Mutations in an antibody Fv modelled against a bacterial nucleotide hydrolase

The target is a bacterial oxidized purine nucleoside triphosphate hydrolase, possibly one domain of the full protein. The site combines nonpolar and aromatic side chains on several strands with neighboring loops that carry many charges.

Target sequence: MQVPLLINDVDWNNWRPDDHAVLCFLRSDCRLLLIHKKRGLGKGKINGPGGRIEPGESARAAAIRETREEVGLTPIEPRARGELSFLFSSGYGMHVRVFFAERWSGELTETDEARPFWCPFSEIPYDRMWADDRLWLPQALQGHHFRGRFTFDGDTMLDYAIEPSAGGNQSR

Starting Fv: VH: EVQLQQSGAELVKPGASVKLSCTSSGFSLSTGIIQWVKQRPEEGLEWIGRIKTGSGEIKYDPKFQGKATITVDTSSNTAYLQLNSLTSEDTALYYCTRIEMWRGPMEQYWGQGTLVTVSA VL: DIQMTQSPASLSASVGETVTITCRASGNIGKSLSWFQQKQGKSPQLLVYSVSNLEDGVPSRFSGSGSGTQYSLKINSLQPEDFGTYYCQHSSLNGDTFGGGTKLEIK

Predicted structure:
């Protein structure tokens, strides 16, 4: 019998992720840069640019590198806005640091991993994104800092908790 | 690219212990999950256990509690499976495998397997 | 403690046929089910994760489905390279469990 995995059943104080990743959203004129995922879990879903943090690499450096590799743009002074903790029913854990940038260099490019597109805030297709995004992305777009915790079964969200976090520039 | 290289075949006596190794190249064992799987000759796969290499958290199938000990040495990028009190039922091929999820894909890499033969 | 019962234990089929392999869980396992293929003398390889997601490089003739306690792997238009042994696996916080396997042989 599978027991629902509830947020309050997890000892988050002692929880440790198996992988660390970043999301880096580029925004301009009430538009957000999103991508169509071409590979893997979430293939066919819409995401922000991002990827795994490499050993010895800061989250900010990973946000810059992954955005360049994925869509050809190099974010300038991306700022941390929040963090997300995911625990899957399989036992796999992932921690994500979320960044935003309003300036960049380079040329927008479709790659083997992603097809990018600009999306007005009012048209963000939450139904085609991971189920948690609608719970935190709107407040992040308003400049609010947040901490989200989520439990998933595959791509189905089981439970969540979102709280505002102390505001501040965390350049890690 | 990503590769798990396992140690060579072992011929051991009943009652002895053996320690198998699984060395990673192309990724670091400072994070991630390493699992061990047993396959007796002409039989199916049995999950032994796994270690979350970043936290050190380990889970074993109850059948292997006390029989198996899983460890990792991040400095040598190597995971280990120690088997104790060997019997003929421990004669099997032992695989290490790694789960990786990055930018969408859930990938699982398998080592080539290490044959352990327990013979009087 | 979840037990996985896989059927049939063996199956003979001709190239071009469509086959279905099933896996039954002793309790509700949701989407935490994967399918593996093992060819003679080789390590197992992941085919499907989270019930229905094909691993990169797996032909579209493979498809996974199911929910609750009943899960299936379907292979349309069987090819010579599809013969081998197939395993389902449930993963959880408390550990993993493999099904007993299905040996798929050419008729």
């Amino acid at each position: 019998m599978q027991v629902p995995l509830l947020i309050n059943d997890v000892d988050w104080n002692n929880w440790r992720p198996d992988d660390h990743a970043v999301l880096c959203f580029l925004r301009s004129d009430c538009r957000l840069l999103l991508i169509h995922k071409k590979r893997g879990l979430g293939k066919g879903k819409i995401n922000g640019p991002g990827g795994r943090i490499e050993p010895g690499e800061s989250a900010r450096a990973a946000a810059i590198r992954e955005t360049r590799e994925e869509v050809g743009l190099t974010p300038i002074e991306p700022r941390a806005r929040g963090e997300l903790s995911f625990l899957f029913s399989s036992g796999y854990g992932m921690h994500v640091r979320v960044f935003f940038a309003e300036r960049w260099s380079g040329e927008l490019t479709e790659t083997d991993e992603a097809r990018p597109f600009w999306c007005p805030f009012s048209e963000i297709p939450y139904d085609r994104m991971w189920a948690d995004d609608r719970l935190w992305l709107p407040q992040a777009l308003q400049g609010h800092h947040f901490r989200g915790r989520f439990t998933f079964d595959g791509d189905t969200m089981l439970d969540y908790a979102i709280e505002p976090s102390a505001g501040g520039n965390q350049s890690r | 690219e990503v590769q798990l290289q396992q140690s060579g075949a072992e011929l051991v006596k009943p009652g002895a212990s053996v320690k198998l190794s699984c060395t990673s190249s192309g990724f670091s064992l400072s994070t991630g999950i390493i699992q061990w799987v047993k396959q007796r000759p002409e039989e199916g796969l049995e999950w032994i256990g796994r270690i979350k290499t970043g936290s050190g958290e380990i889970k074993y199938d109850p059948k292997f509690q006390g029989k198996a000990t899983i460890t990792v040495d991040t400095s040598s990028n190597t995971a280990y499976l120690q088997l104790n009190s060997l019997t003929s039922e421990d004669t099997a091929l032992y695989y290490c495998t790694r789960i990786e999820m990055w930018r969408g894909p859930m990938e699982q890499y398998w080592g080539q397997g290490t044959l352990v033969t327990v013979s009087a | 403690d979840i037990q996985m019962t896989q059927s049939p234990a063996s199956l003979s089929a001709s190239v071009g046929e469509t086959v279905t392999i099933t896996c039954r869980a002793s309790g509700n396992i949701g989407k935490s089910l994967s399918w593996f293929q093992q060819k003679q003398g080789k390590s197992p390889q992941l085919l499907v994760y989270s019930v229905s997601n094909l691993e990169d490089g797996v032909p579209s003739r493979f498809s996974g489905s199911g929910s609750g306690t009943q899960y299936s792997l379907k292979i349309n238009s069987l090819q010579p390279e599809d013969f081998g042994t197939y395993y389902c696996q449930h993963s959880s916080l408390n550990g993993d469990t493999f099904g007993g396997g299905t040996k798929l042989e050419i008729k």

All structures here are computed, and every verdict on binding comes from a predicted score for the interface, with nothing measured. Heavy- and light-chain residues carry the prefixes H: and L:, and target residues have none. Numbering runs sequentially along each chain. Each variant is built on and compared with the template, the best design up to that point.

In the starting model, CDR-H1 and CDR-H2 meet D18, CDR-H3 touches L41, R52 and Y92, and CDR-L1 lies along D153 to T156.

1. L:G30→I is far inferior by the score. The CDR-L1 glycine only grazes Q2 and D153, whereas isoleucine rests against L5, L6 and L158. The Fv shifts, losing the contact of H:I33 with D18 and a hydrogen bond from the H:M101 backbone to Y92. The new hydrophobic patch appears to come at the cost of the fit elsewhere. The template stays.

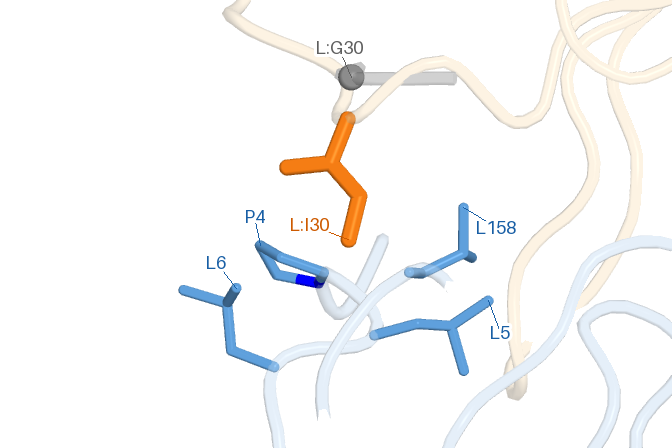
L:G30→I near L5, L6 and L158, with the old side chain gray, the new one orange and target residues blue. Each close-up shows one of several predicted models, with close polar atoms joined by dashes; a bond that most other predictions lack is treated as absent in the text.

2. L:S32→T leaves the score about level. This CDR-L1 serine is only loosely near S89, S90 and D153, and threonine, one methyl larger, settles against D153. The pose moves, bringing H:I33 and H:M101 onto S90 but breaking the backbone hydrogen bond between H:G32 and D18. Gains and losses seem to cancel, and the mutation is not kept.

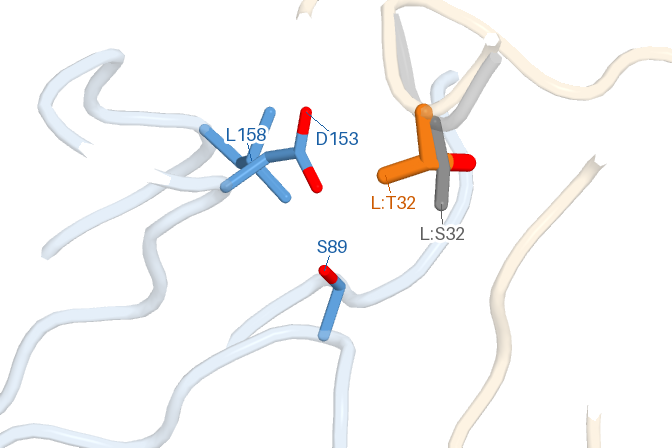
L:S32→T with S89, D153 and L158.

3. The calculation strongly disfavors H:G32→Q + L:G27→F. In the template, H:G32 of CDR-H1 forms a main-chain hydrogen bond with D18, while L:G27 of CDR-L1 has no consistent contact. The variant cannot be placed reliably on the target, so its contacts cannot be read. Either loop may need glycine's small size or backbone freedom, and both glycines remain.

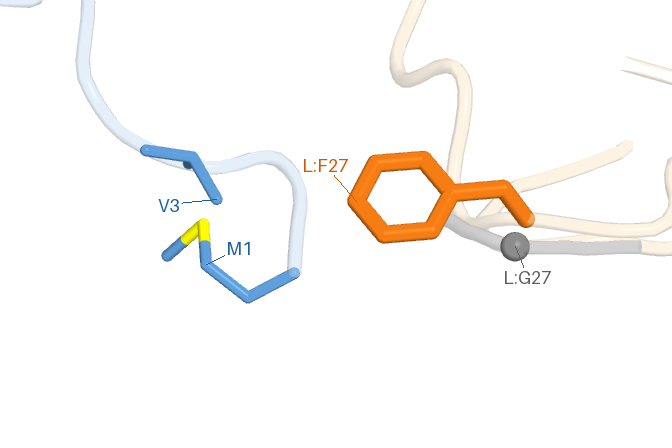
L:G27→F near M1 and V3.

4. L:I29→V + L:K31→Q is superior by the score. Position L:29 remains marginal, skimming D153. Lysine at L:31 makes a salt bridge with D155, a hydrogen bond with T156 and a contact with G154. Glutamine gives these up, keeping only the packing and backbone hydrogen bond with D153. Elsewhere, H:P105 gains L41. The contacts do not readily explain the gain, although they suggest that this acidic loop does not require a positive partner at L:31. The pair becomes the template.

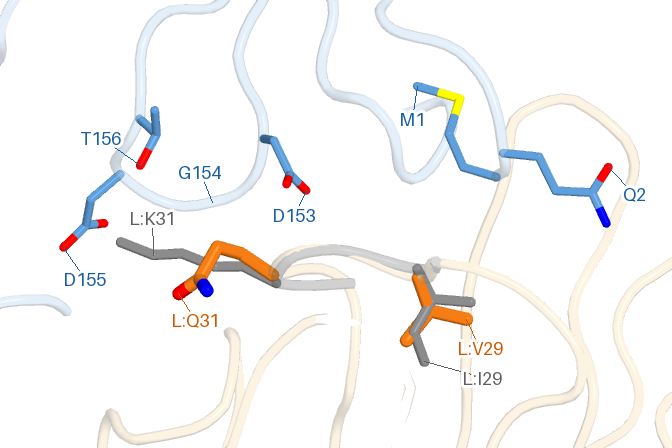
L:I29→V + L:K31→Q with Q2, D153, G154, D155 and T156.

5. H:R103→Y is disfavored by the calculation. This CDR-H3 arginine lies against W130, bonds to it through the backbone, and forms salt bridges with both D132 and D133. Tyrosine sits elsewhere, against A21, G50 and G51, with a hydrogen bond to the V22 backbone, and H:W102 loses A21. A neutral ring probably cannot make up for the pairing with two carboxylates, so arginine is retained.

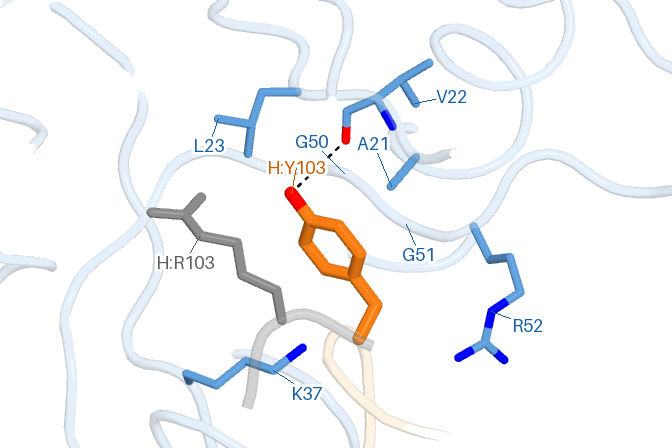
H:R103→Y with A21, V22, G50 and G51.

6. By the score, H:G32→L + L:Q31→K is far inferior. The template's backbone bonds from these positions to D18 and D153 cannot be followed into the variant, which has no dependable pose. Lysine at L:31 is compatible with a defined pose in the starting design, so suspicion falls on H:G32, also replaced in variant 3, though never alone. Neither mutation is kept.

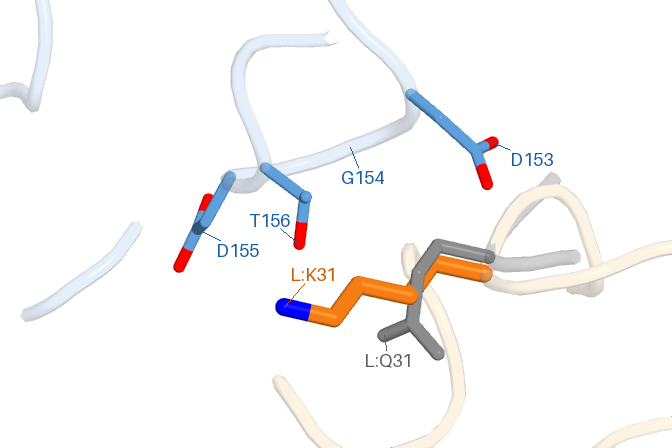
L:Q31→K with D153, G154, D155 and T156.

7. L:Q31→T + L:D56→Y is heavily disfavored by the calculation. Threonine preserves the glutamine's contacts with D153 and adds hydrogen bonds to D153 and the G154 backbone. In CDR-L2, aspartate touches R39 and bonds to the G40 backbone, while tyrosine finds no lasting partner. Backbone bonds from H:R103 to W130 and L:L93 to S89 also disappear. Removing an acid beside a basic loop is a plausible cause, but the two effects are not separated. The template is unchanged.

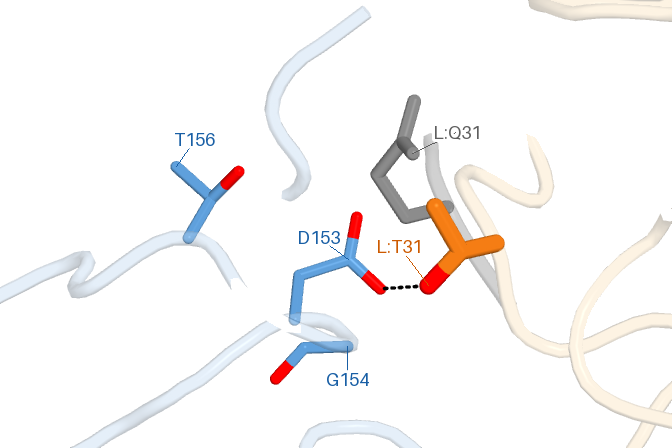
L:Q31→T with D153, G154 and T156.

8. H:F27→E + H:I33→Y proves far inferior by the score. In CDR-H1, glutamate trades phenylalanine's packing on R52 for a salt bridge, and tyrosine touches D18 and Y92 just as isoleucine does. These contacts do not account for the drop. Phenylalanine at this position often supports the fold of the loop, and tyrosine may be too bulky, but both ideas are conjecture. The pair is dropped.

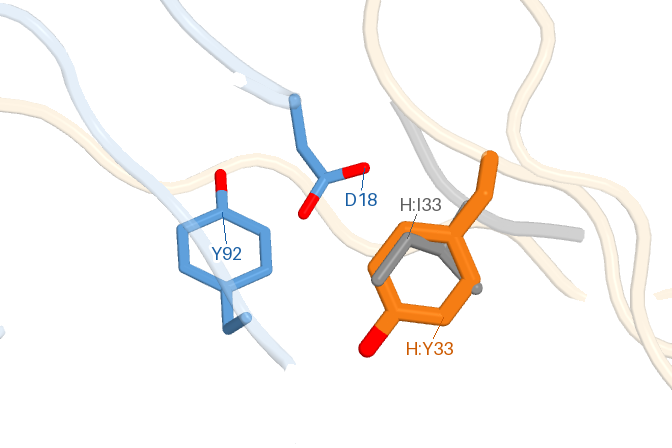
H:I33→Y with D18 and Y92.

9. The calculation disfavors H:S28→N + L:V29→L. Asparagine in CDR-H1 rests on P55 as serine does, while leucine loses valine's faint contact with D153. Farther away, H:W102 loses M94, and the backbone bonds to W130 and S89 break. Slight changes in loop shape may spread across the interface, though neither mutation can be singled out. The template stands.

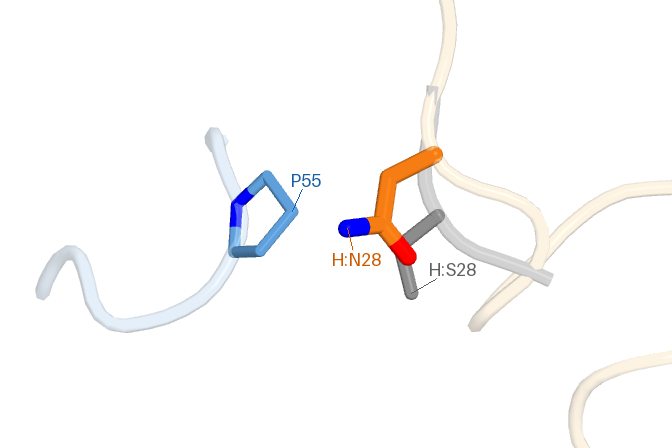
H:S28→N beside P55.

10. H:P105→A is favored by the calculation. The CDR-H3 proline lies on G40 and L41, whereas alanine touches L41 and W130. Nearby, H:W102 gains both L41 and W130, and the H:M101 backbone bonds to R52, although the hydrogen bonds from H:R103 to W130 and L:D56 to G40 are lost. Removing proline's ring probably lets the loop seat its tryptophan more fully among nonpolar residues. This variant is the new template.

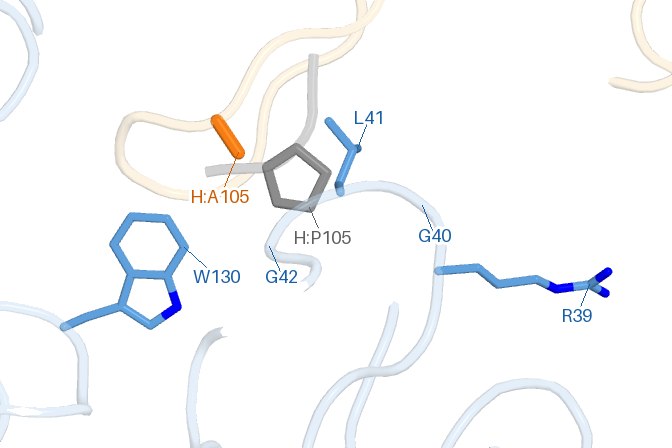
H:P105→A with G40, L41 and W130.

11. L:S32→Y is inferior by the score. Where serine makes little contact, tyrosine lies against S89 and S90 and bonds to the G154 backbone. The Fv moves, and CDR-H1 loses its contact with P55 and its hydrogen bonds to D18 and D19. As with threonine in variant 2, a larger residue here seems to displace the heavy chain from D18. Serine stays.

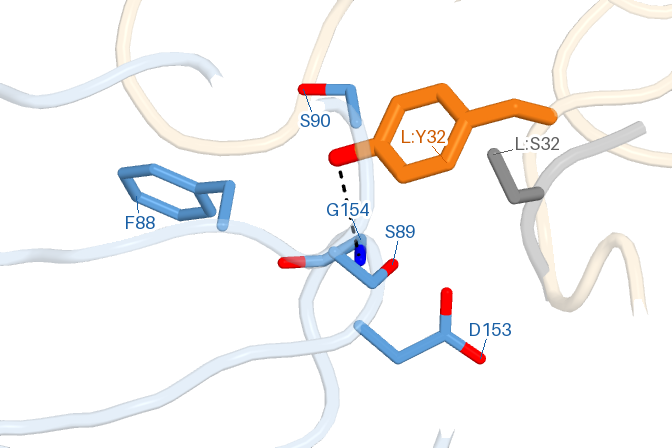
L:S32→Y with S89, S90 and G154.

12. H:W102→F + H:A105→P is disfavored by the calculation. Tryptophan spans L23, L41, M94, V96 and W130, but phenylalanine keeps only M94 of these and touches A21 and G51. Proline returns to G40, giving up alanine's contacts with L41 and W130. The smaller ring probably fills the pocket less well. However, the variant also undoes the gain of variant 10, so the cost of phenylalanine itself is uncertain. Neither is adopted.

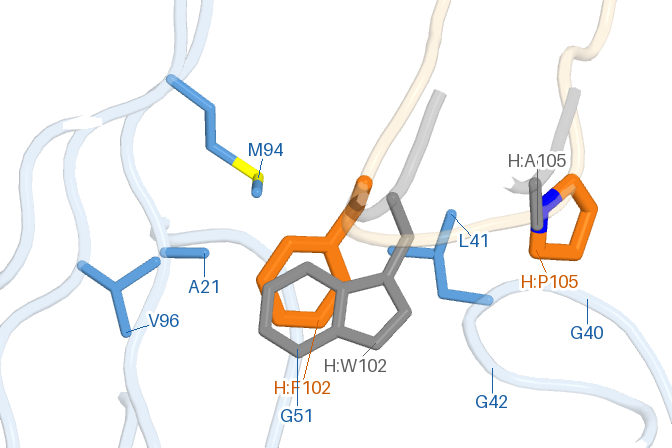
H:W102→F + H:A105→P with A21, G40, G51 and M94.

13. H:G104→V + L:S50→N is superior by the score. Both original residues have only glancing contacts. Valine in CDR-H3 now packs against W130, F152 and D155, while asparagine in CDR-L2 lies along G154 and D155 and hydrogen bonds to D155. H:R103 also packs against D132, though the H:M101 bond to Y92 is lost. Filling space beside aromatic rings and offering an amide to a carboxylate could each contribute. Both mutations enter the template.

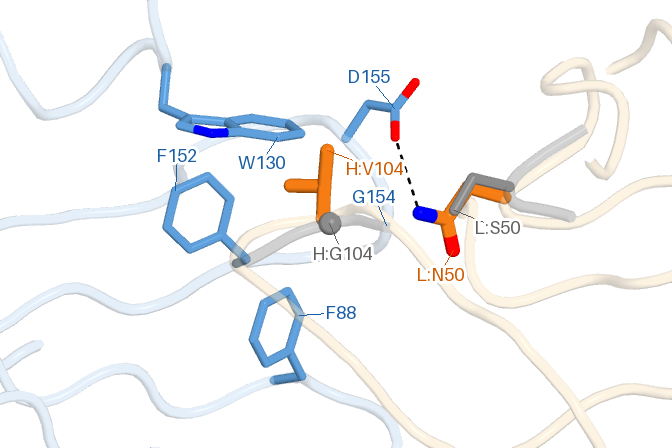
H:G104→V + L:S50→N with W130, F152, G154 and D155.

14. The score marks H:V104→I + H:M106→V as inferior. Isoleucine meets the same W130, F152 and D155 as the valine it replaces, and position H:106 only brushes L41 with either side chain. H:R103 loses its packing against D132. Extra bulk at H:104 or branching at H:106 may nudge CDR-H3, but the contacts give little to go on. The pair is not kept.

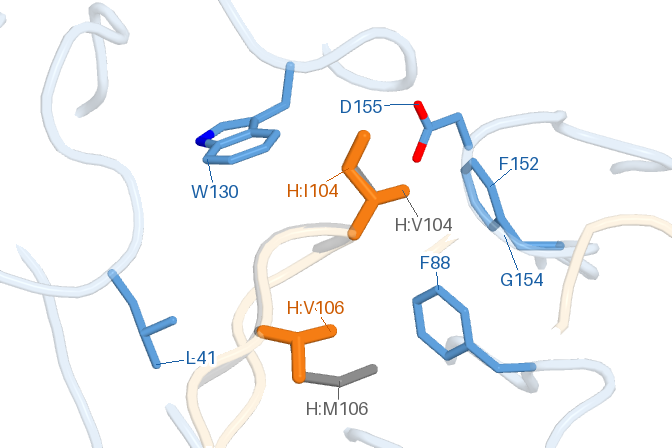
H:V104→I + H:M106→V with L41, W130, F152 and D155.

The best design is variant 13, which carries H:G104→V + H:P105→A + L:I29→V + L:K31→Q + L:S50→N. It is far superior to the starting Fv by the score, and its interface is predicted with confidence.

Final Fv: VH: EVQLQQSGAELVKPGASVKLSCTSSGFSLSTGIIQWVKQRPEEGLEWIGRIKTGSGEIKYDPKFQGKATITVDTSSNTAYLQLNSLTSEDTALYYCTRIEMWRVAMEQYWGQGTLVTVSA VL: DIQMTQSPASLSASVGETVTITCRASGNVGQSLSWFQQKQGKSPQLLVYNVSNLEDGVPSRFSGSGSGTQYSLKINSLQPEDFGTYYCQHSSLNGDTFGGGTKLEIK

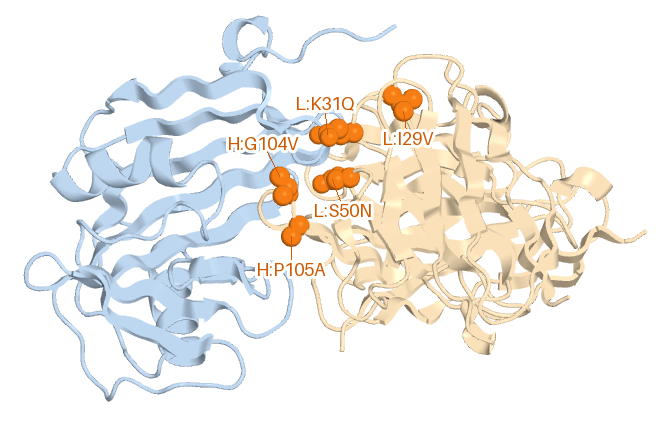
The final complex, with the target pale blue, the Fv pale orange and the side chains that differ from the start as orange spheres.

The predictions favor an interface centered on CDR-H3. A large aromatic at H:102 occupies the pocket of A21, L23, L41, M94, V96 and W130, and arginine at H:103 pairs with D132 and D133. Valine at H:104 and alanine in place of proline at H:105 suit the surface around W130. H:E100, paired with R52, and H:M101, against F88 and Y92, also contribute contacts but are never varied.

Around this core, the favored designs offer neutral polar residues to the D153 to D155 loop: glutamine at L:31, serine at L:32 and asparagine at L:50. They retain an acid at L:56, which finally pairs with K43, and hold D18 through H:G32, H:I33 and H:K52. The calculations argue against bulky residues at L:30 and L:32, against trading H:R103 for an aromatic and, less directly, against replacing H:G32. New local contacts are a poor guide when the rest of the interface must move to accommodate them.